The target is 5-carboxymethyl-2-hydroxymuconate delta-isomerase: MPHFIVECTENIREEARLPELFASVNTALAATGIFPLGGIRSRAHWIDTWQMADGKHDYAFVHMTLKIGSGRSLESRQEVGEMLFDLIKTHFASLMESRYLALSFEIAELHPTLNFKQNNVHALFK

The starting binder is a nanobody, numbered sequentially along its chain: DVQLQASGGGSVQAGGSLRLSCVASQNVLENWVVGWYRQVPGSQRERVALIVADLIFYAGSVEGRFTISRDNAKNSIYLQMNNLKPEDSAVYYCRAFYGDFYWGQGTQVTVSS

Predicted structure:
């Protein structure tokens, strides 16, 4: 059910090491006890057309969104967000030193009733 | 239904060391998100150290001086505090997070110059 969605500029496609980020994020989300592992779906959307600021350097950005079911307290969402952003900052620390890079991360909620699902992967994880 | 009990606080001179312990009432802390927080009266509780899976995070003010650890066989987490400073004086709380928040009662740490 939780969707971790990464919008990443293509100029850092290899350097971003997103498969490793996804493995870490999925493990951390499961560790919270809120998100069953079989429902976690992490993915990237690569951006081939963009401009940051004045466009005069090889700028990059990574914008990340965690979409979760509604009804969690603000305190729980804050904890998940802060925890994941610590992990995100650690993952991109080296790249932040070698590149002009902007990181952003937010949590969004799925609609409380207009949220339709069928997932047979859950049965693999108890 | 999980209860945490923190201990090991006390008074120490600057430069000294203390080891805080937090024991859980059940064998449940393996792979939970666990950490230590502290609070000075009149301020918000601040995170000191956190374990998430196999990753460890520290507040910048304590990095290099404090070490968090987990002993699953004893249902415990620890905070080793070295080279203590007066600004480390606070009430320290352990916390576990798994579906909900579980807080220990505070243990006072007082560092005199």
């Amino acid at each position: 059910m939780p969707h971790f969605i990464v919008e990443c500029t293509e100029n850092i496609r290899e350097e971003a090491r997103l498969p490793e980020l996804f493995a870490s994020v999925n493990t951390a989300l499961a560790a919270t006890g809120i998100f069953p592992l079989g429902g976690i779906r992490s993915r990237a959307h690569w951006i081939d057309t963009w401009q940051m600021a004045d466009g005069k350097h090889d700028y990059a950005f990574v914008h990340m969104t965690l979409k979760i079911g509604s009804g969690r307290s603000l305190e729980s969402r804050q904890e998940v967000g802060e925890m994941l952003f610590d992990l995100i900052k650690t993952h991109f620390a080296s790249l932040m030193e070698s590149r002009y890079l902007a990181l952003s991360f937010e949590i969004a909620e799925l609609h409380p009733t207009l949220n339709f699902k069928q997932n047979n992967v859950h049965a693999l994880f108890k | 239904d999980v209860q945490l009990q923190a201990s090991g606080g006390g008074s120490v001179q600057a430069g000294g060391s203390l080891r805080l312990s937090c024991v859980a009432s059940q064998n449940v802390l393996e792979n939970w998100v666990v950490g230590w927080y502290r609070q000075v009266p009149g301020s918000q509780r601040e995170r000191v150290a956190l374990i998430v899976a196999d990753l460890i995070f520290y507040a910048g003010s304590v990095e290099g001086r404090f070490t968090i650890s987990r002993d699953n066989a004893k249902n415990s987490i620890y905070l080793q505090m070295n080279n203590l400073k007066p600004e480390d004086s606070a009430v320290y709380y352990c916390r576990a997070f798994y579906g909900d928040f579980y807080w220990g009662q505070g243990t006072q740490v007082t560092v005199s110059s």

All structures and binding effects here are model predictions, so experiments might tell a different story.

Problem: The binder's V52, in CDR2, rests against target A28 and M83, while its R95, in CDR3, forms a salt bridge with target E79. True or false: V52G+R95T changes predicted binding very little.

Solution: False; predicted binding deteriorates sharply, and no reliable complex emerges. Losing either the hydrophobic contact or the charge pair could be responsible. The starting design remains the current lead.

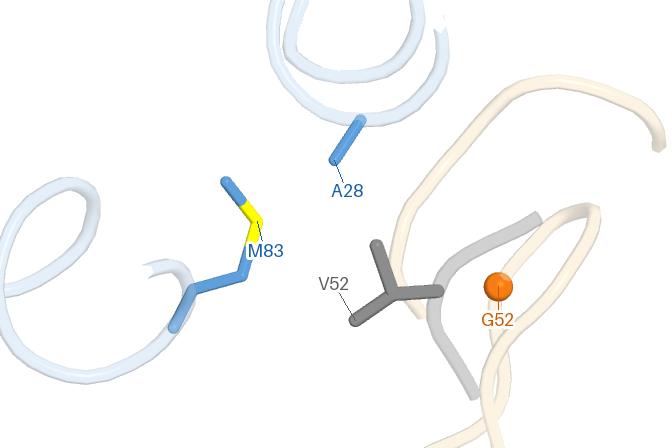
V52G is overlaid on the earlier pose beside target A28 and M83, with the old residue gray, the new orange and the target's blue. Only one of the repeated predictions is pictured each time, with dashes for its possible hydrogen bonds; the text follows the consensus of the predictions, so the two can differ.

Problem: Binder F57 lies against target D86 and L87, and binder F101 against target E75, S76 and E79. Does F57L+F101P strengthen the predicted hold?

Solution: No, it stays roughly where it was, and the lead stands. Leucine keeps both contacts, proline only grazes target E75, and binder R47 and L55 gain contacts with target E82 and S24, respectively. Neither aromatic ring seems essential.

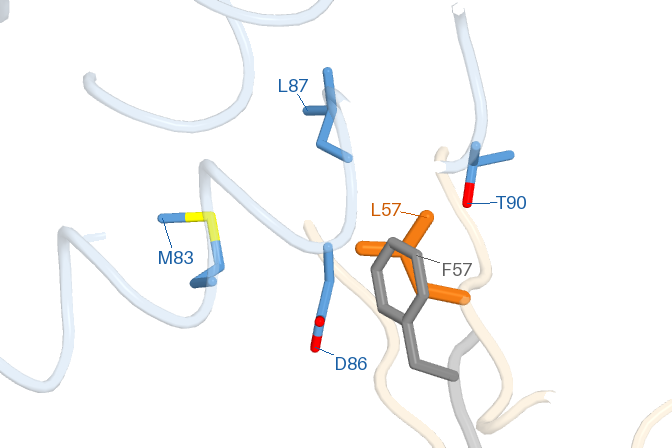
F57L is shown with target M83, D86, L87 and T90.

Problem: Binder L55 and F57 both touch target L87, with F57 also meeting target D86. Is L55V+F57L predicted to bind less well than the current lead?

Solution: No, about as well, and the lead is unchanged. The smaller side chains reach the same partners, which probably explains the tolerance.

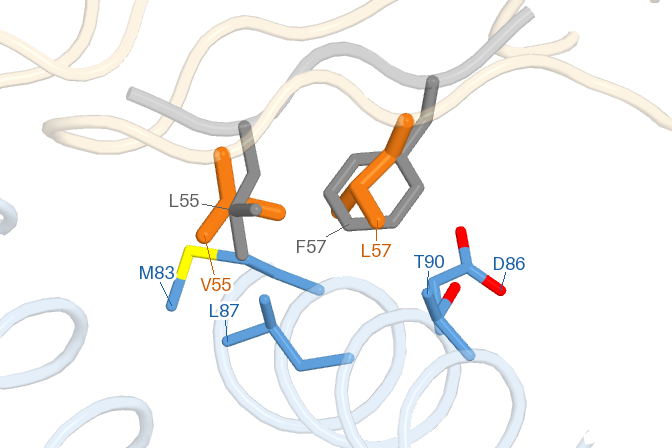
L55V+F57L is shown with target M83, D86, L87 and T90.

Problem: Binder W32, in CDR1, brushes target A31, while binder F97 presses on target T32, I34 and E79. If we make W32Y+F97T, do we lose affinity?

Solution: Yes, predicted affinity falls steeply, with no dependable pose, and both changes are dropped. Threonine may be too small and polar to replace the ring, though this step cannot separate the two changes.

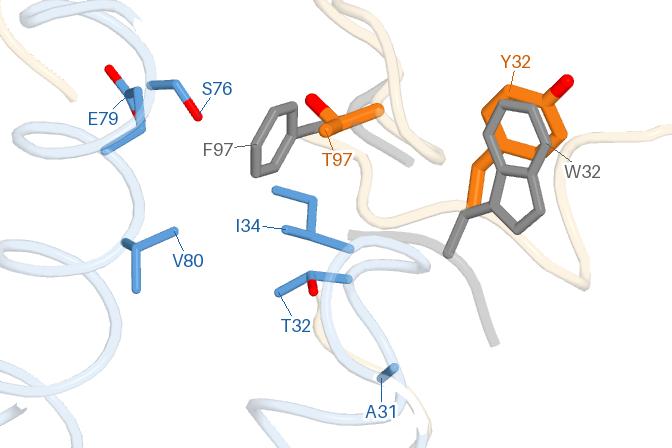
W32Y+F97T appears beside target A31, T32, I34 and E79.

Problem: Binder N31 grazes target A31, binder Y98 covers target A31, T32 and G33, and binder F101 meets target E75, S76 and E79. Would N31K+Y98R+F101A be preferred over the current lead?

Solution: No, the lead is predicted to bind far better and stays. The variant cannot be placed with confidence, perhaps because it sheds two aromatic surfaces while adding two positive charges near uncharged target residues.

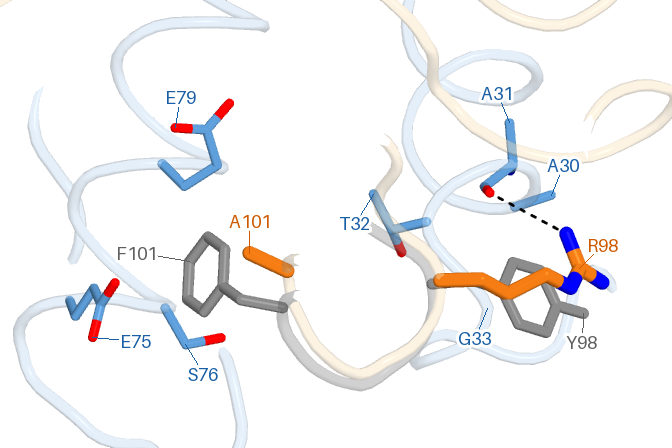
Y98R+F101A appears beside target A31, T32, G33, E75, S76 and E79.

Problem: Binder L55 touches target L87, binder F57 touches target D86 and L87, and binder G99 shares a backbone hydrogen bond with target T32. Should we expect L55M+F57L+G99H to keep, gain or lose binding?

Solution: It is predicted to gain binding, and becomes the current lead. The flexible methionine spans target S24, T27, A28 and L87, while leucine retains L87. Histidine keeps the backbone bond, adds a hydrogen bond to the backbone of target G33, and lies against G33 and I34. Binder R47 gains a salt bridge to target E82, and binder F97 leaves target E79. Broader coverage from positions 55 and 99 plausibly helps, but neither change is isolated.

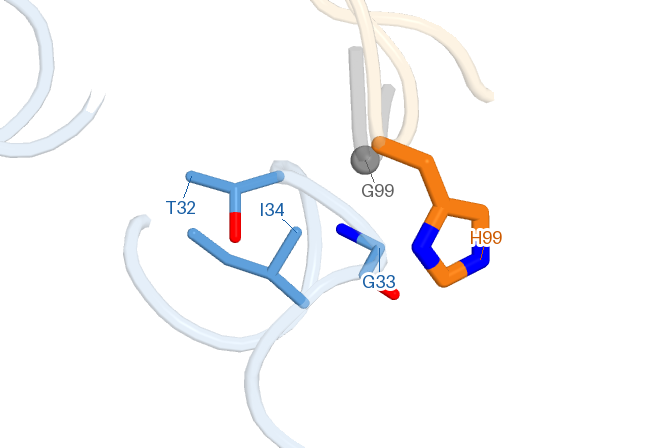
G99H is shown with target T32, G33 and I34.

Problem: Binder A53 skims target T27 and A31, and binder H99 engages the target's T32, G33 and I34. True or false: A53S+H99L changes predicted binding very little.

Solution: True, so the lead stands. Serine remains peripheral. Leucine keeps the backbone bond to target T32 and the contact with G33, suggesting that histidine's extra hydrogen bond is dispensable.

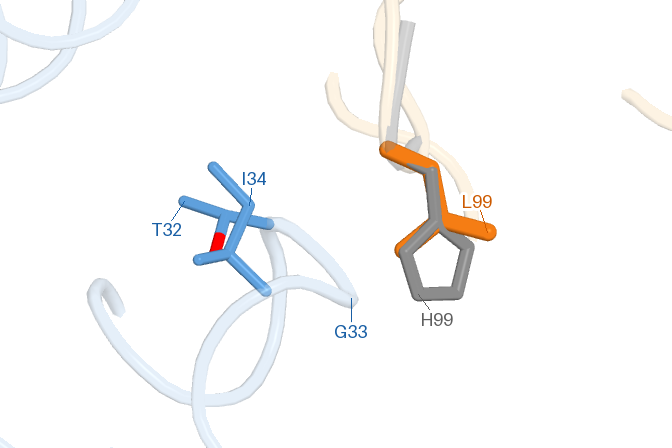
H99L is shown with target T32, G33 and I34.

Problem: Binder M55 spans target S24, T27, A28 and L87, and binder L57 also touches L87. Does M55F+L57Y strengthen the hold on the target?

Solution: No, modelled binding gets weaker, and we keep the lead. Phenylalanine contacts target D86, L87 and T90, and tyrosine only D86, while binder R47 loses a hydrogen bond to the backbone of target E82. A likely cost is that position 55 no longer bridges two helices.

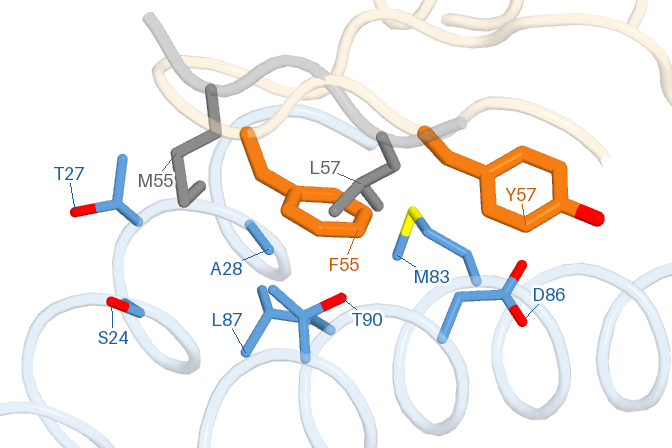
M55F+L57Y appears among target S24, T27, A28, D86, L87 and T90.

Problem: Binder N31 hardly reaches target A31, whereas binder F101 lies along target E75, S76 and E79. Is N31I+F101V expected to bind less well than the current lead?

Solution: No, just about as well, so neither change is adopted. Isoleucine finds no steady partner, and valine keeps only target E79. Binder L57 and F97 regain target D86 and E79, respectively, while binder L50 leaves target M83. Both changed positions appear forgiving.

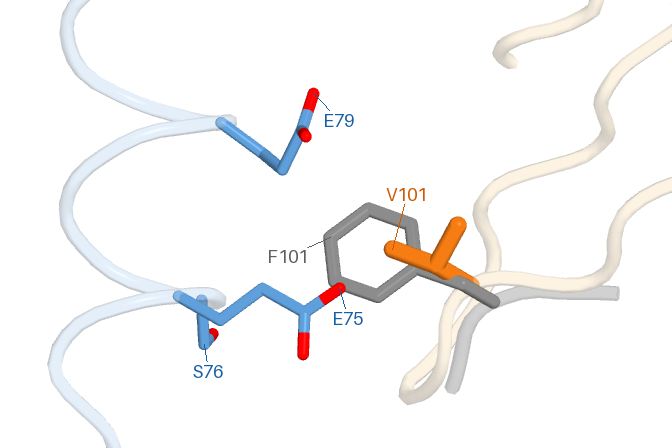
F101V is shown with target E75, S76 and E79.

Problem: Binder V33, in CDR1, touches target A31, and binder F101 still meets target E75, S76 and E79. If we make V33I+F101I, do we lose affinity?

Solution: No, we gain predicted affinity, and this becomes the current lead. Binder I33 reaches target A31, T32 and M83, binder I101 keeps target E79, and binder L57 adds target T90. The extra carbon at 33 may fill a small hydrophobic gap, although F101I could contribute.

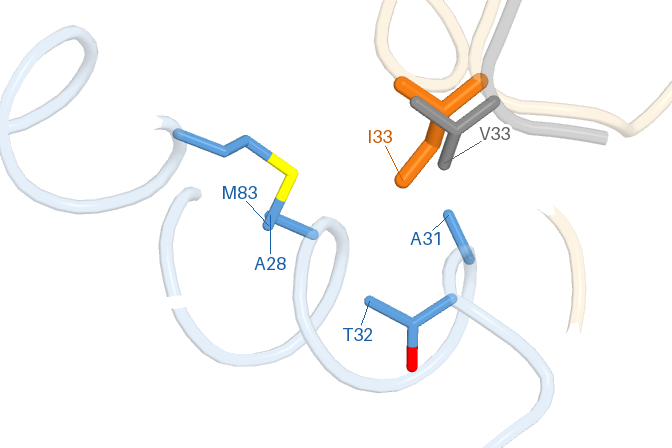
V33I is shown with target A28, A31, T32 and M83.

Problem: Binder V28 has no lasting target contact, while binder F97 sits against target T32, I34 and V80. Would V28I+F97W be preferred for engaging the target?

Solution: Yes, it is predicted to bind better and takes over as the current lead. Binder I28 still has no steady contact, but tryptophan covers target T32, E79, V80 and M83. Binder H99 picks up target I34, while binder I33 and Y98 give up target M83 and T32, respectively. The larger ring, spanning both helices, is the likelier source of the gain.

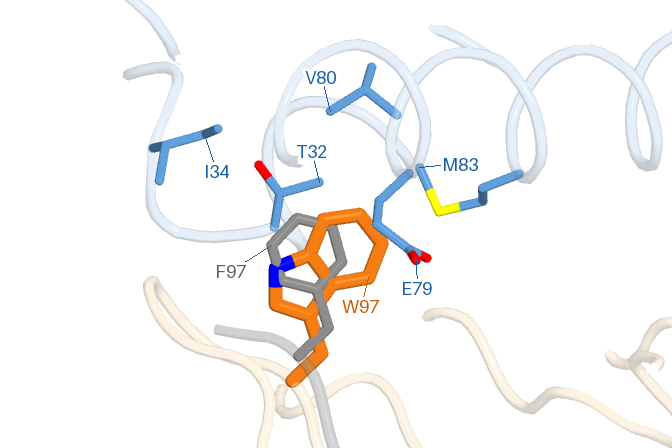
F97W appears among target T32, I34, E79, V80 and M83.

Problem: Binder M55 contacts target S24, T27, A28 and L87, binder L57 contacts target D86, L87 and T90, and binder R95 pairs with target E79. Is M55L+L57K+R95A expected to keep, gain or lose binding?

Solution: It is expected to lose a great deal, and is discarded without a trustworthy pose. Leucine at 55 served in the starting design, so suspicion falls on the deleted salt bridge or the charge placed beside target L87.

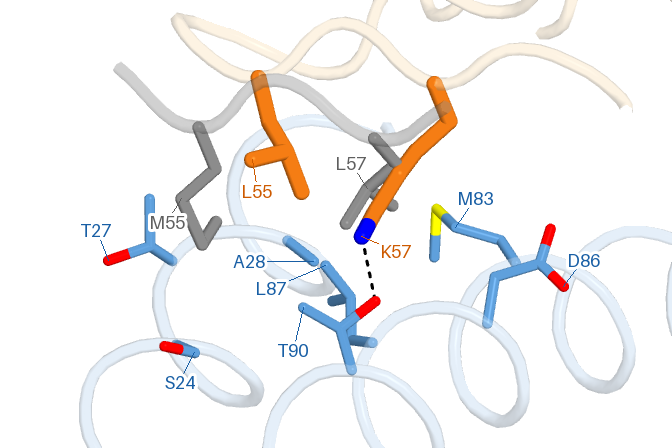
M55L+L57K appears among target S24, T27, A28, D86, L87 and T90.

Problem: Binder N31 brushes target A31, and binder V52 nestles against target A28 and M83. True or false: N31V+V52F changes predicted binding very little.

Solution: False; it deteriorates greatly, and the lead stays. Binder V31 remains marginal, while phenylalanine meets target T27, A28 and A31 but loses M83. Binder I33 regains target M83, and binder L57 loses target T90. Since isoleucine was tolerated at 31, the ring at 52 is probably too bulky.

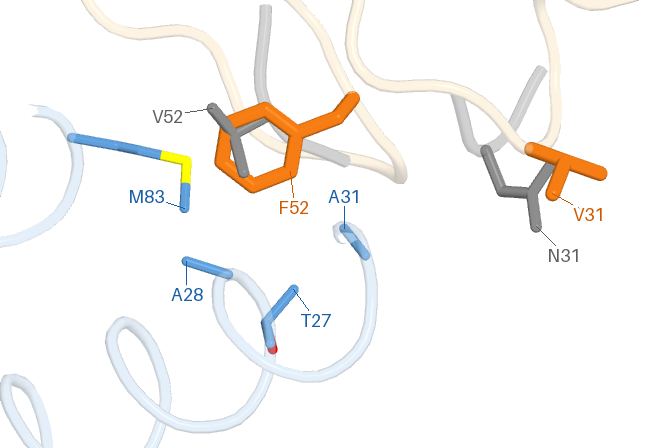
N31V+V52F is shown with target T27, A28, A31 and M83.

Problem: Binder I33 rests on target A31 and T32, and binder I101 on target E79. Does I33Y+I101L strengthen the binder's grip?

Solution: No, computed binding gets much weaker, and the lead holds. Tyrosine touches target T32, E79 and M83 and hydrogen bonds to E79, while leucine meets target E75 and E79. The binder's framework gains contacts too, but its L57, W97 and H99 lose target T90, M83 and I34, respectively. The contacts alone do not explain so large a drop; tyrosine may crowd the neighbouring tryptophan.

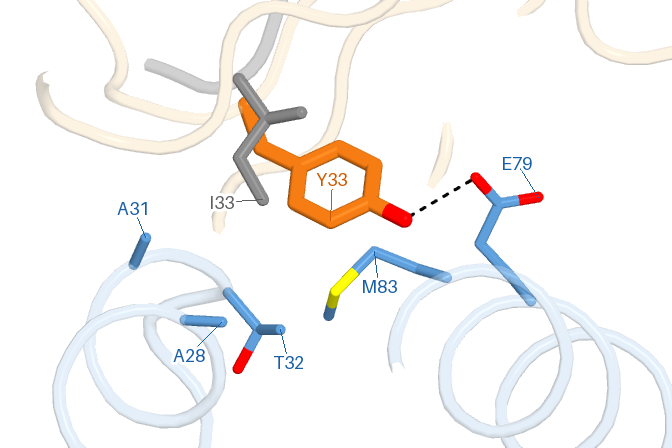
I33Y appears among target A28, A31, T32, E79 and M83.

Problem: Binder V34 has no steady partner on the target, while binder W97 covers target T32, E79, V80 and M83. Does V34L+W97S bind less well than the current lead?

Solution: Yes, it is predicted to bind far less well, with no convincing complex, and is set aside. Serine presumably leaves the ring's space empty, though V34L might also disturb the nanobody's own packing.

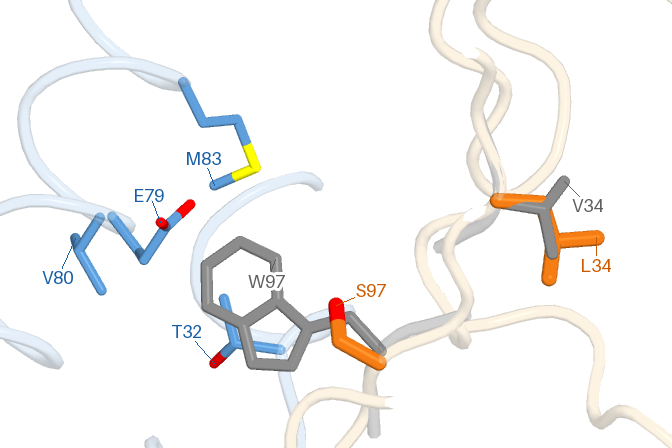
V34L+W97S is overlaid on the earlier pose beside target T32, E79, V80 and M83.

Problem: Binder N31 skims target A31, and binder W97 lies across target T32, E79, V80 and M83. If we make N31K+W97F, do we lose affinity?

Solution: Yes, predicted affinity falls, so we keep the lead. Lysine stays peripheral, and phenylalanine returns to target T32, I34 and V80. Binder Y98 regains target T32, but binder L57 and H99 lose target T90 and I34, respectively. This supports a preference for the larger ring, although the lysine may share the blame.

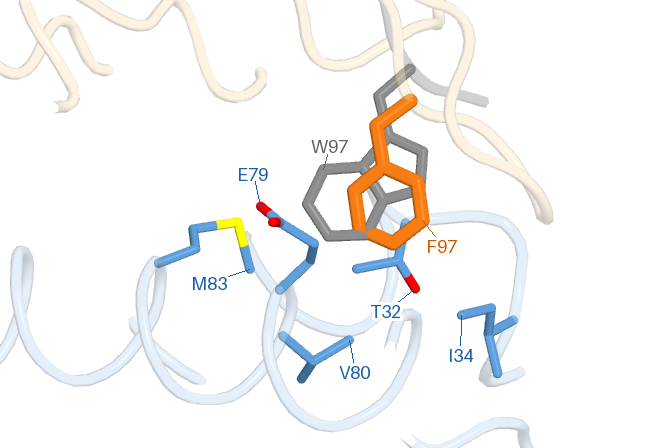
W97F is shown with target T32, I34, E79, V80 and M83.

Problem: Binder V52 touches target A28 and M83, binder M55 spans target S24, T27, A28 and L87, and binder H99 holds target T32, G33 and I34. Would V52K+M55I+H99R be preferred over the current lead?

Solution: No, the lead is modelled to bind far better and remains. The variant has no reliable pose to inspect. Burying lysine in valine's hydrophobic spot is a plausible cause, but any of the three changes may contribute.

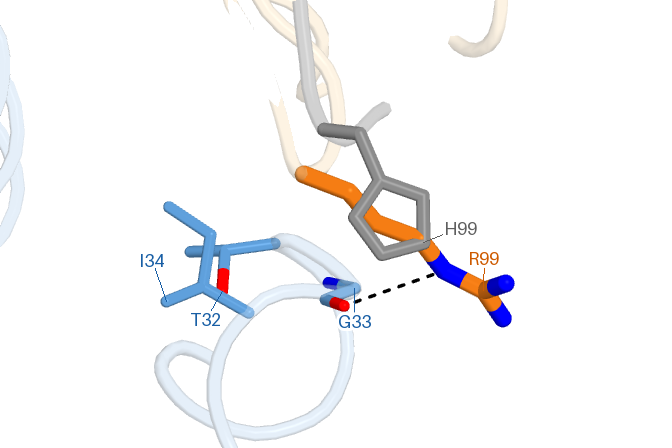
H99R appears beside target T32, G33 and I34.

Problem: Binder A53 grazes target T27, binder W97 covers target T32, E79, V80 and M83, and binder Y98 leans on target G33. Should A53S+W97I+Y98L keep, gain or lose binding?

Solution: A heavy loss is predicted, with no credible placement on the target, and the changes are dropped. A53S was tolerated in an earlier step, which points toward the loss of one or both aromatic rings.

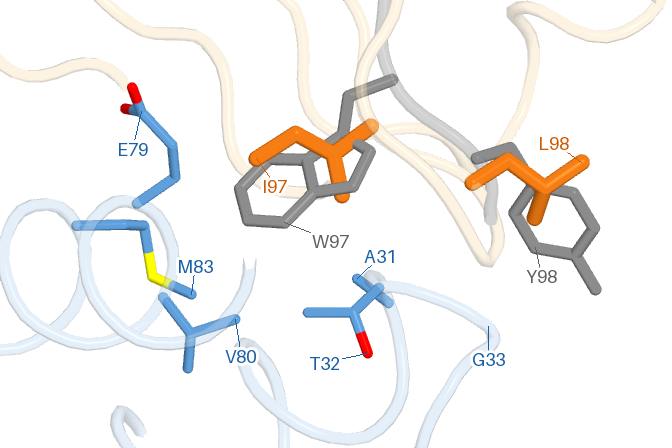
W97I+Y98L appears among target T32, G33, E79, V80 and M83.

The best design overall carries V28I+V33I+L55M+F57L+F97W+G99H+F101I. Its interface is modelled with confidence, and it is predicted to bind far better than the start: DVQLQASGGGSVQAGGSLRLSCVASQNILENWIVGWYRQVPGSQRERVALIVADMILYAGSVEGRFTISRDNAKNSIYLQMNNLKPEDSAVYYCRAWYHDIYWGQGTQVTVSS

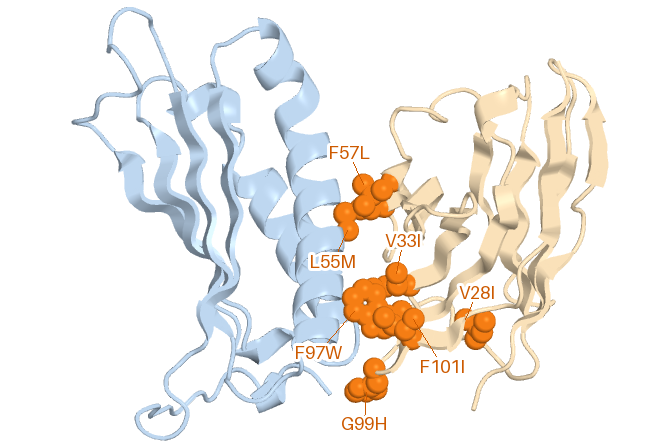
The final complex has the target in pale blue and the binder in pale orange, with side chains that differ from the start as orange spheres.

What does this target want from a binder? The predictions favor hydrophobic side chains fitted across two of its helices, one bearing A28, A31 and T32 and the other V80, M83 and L87. On the binder, that means tryptophan at 97, isoleucine at 33, a compact valine at 52 and a flexible methionine at 55, with leucine sufficient at 57. Around them, binder R95 and R47 form salt bridges with target E79 and D86, respectively, binder Y98 rests on target G33, and the backbone at binder position 99 bonds to target T32. Binder positions 31, 53, 99 and 101 appear to allow some variety.

Because the changes came in groups, the warnings are inferences. The predictions argue against small or nonaromatic residues at 97, rings at 33, 52 or 55, glycine at 52, lysine at 52 or 57, and giving up R95 or the ring at 98.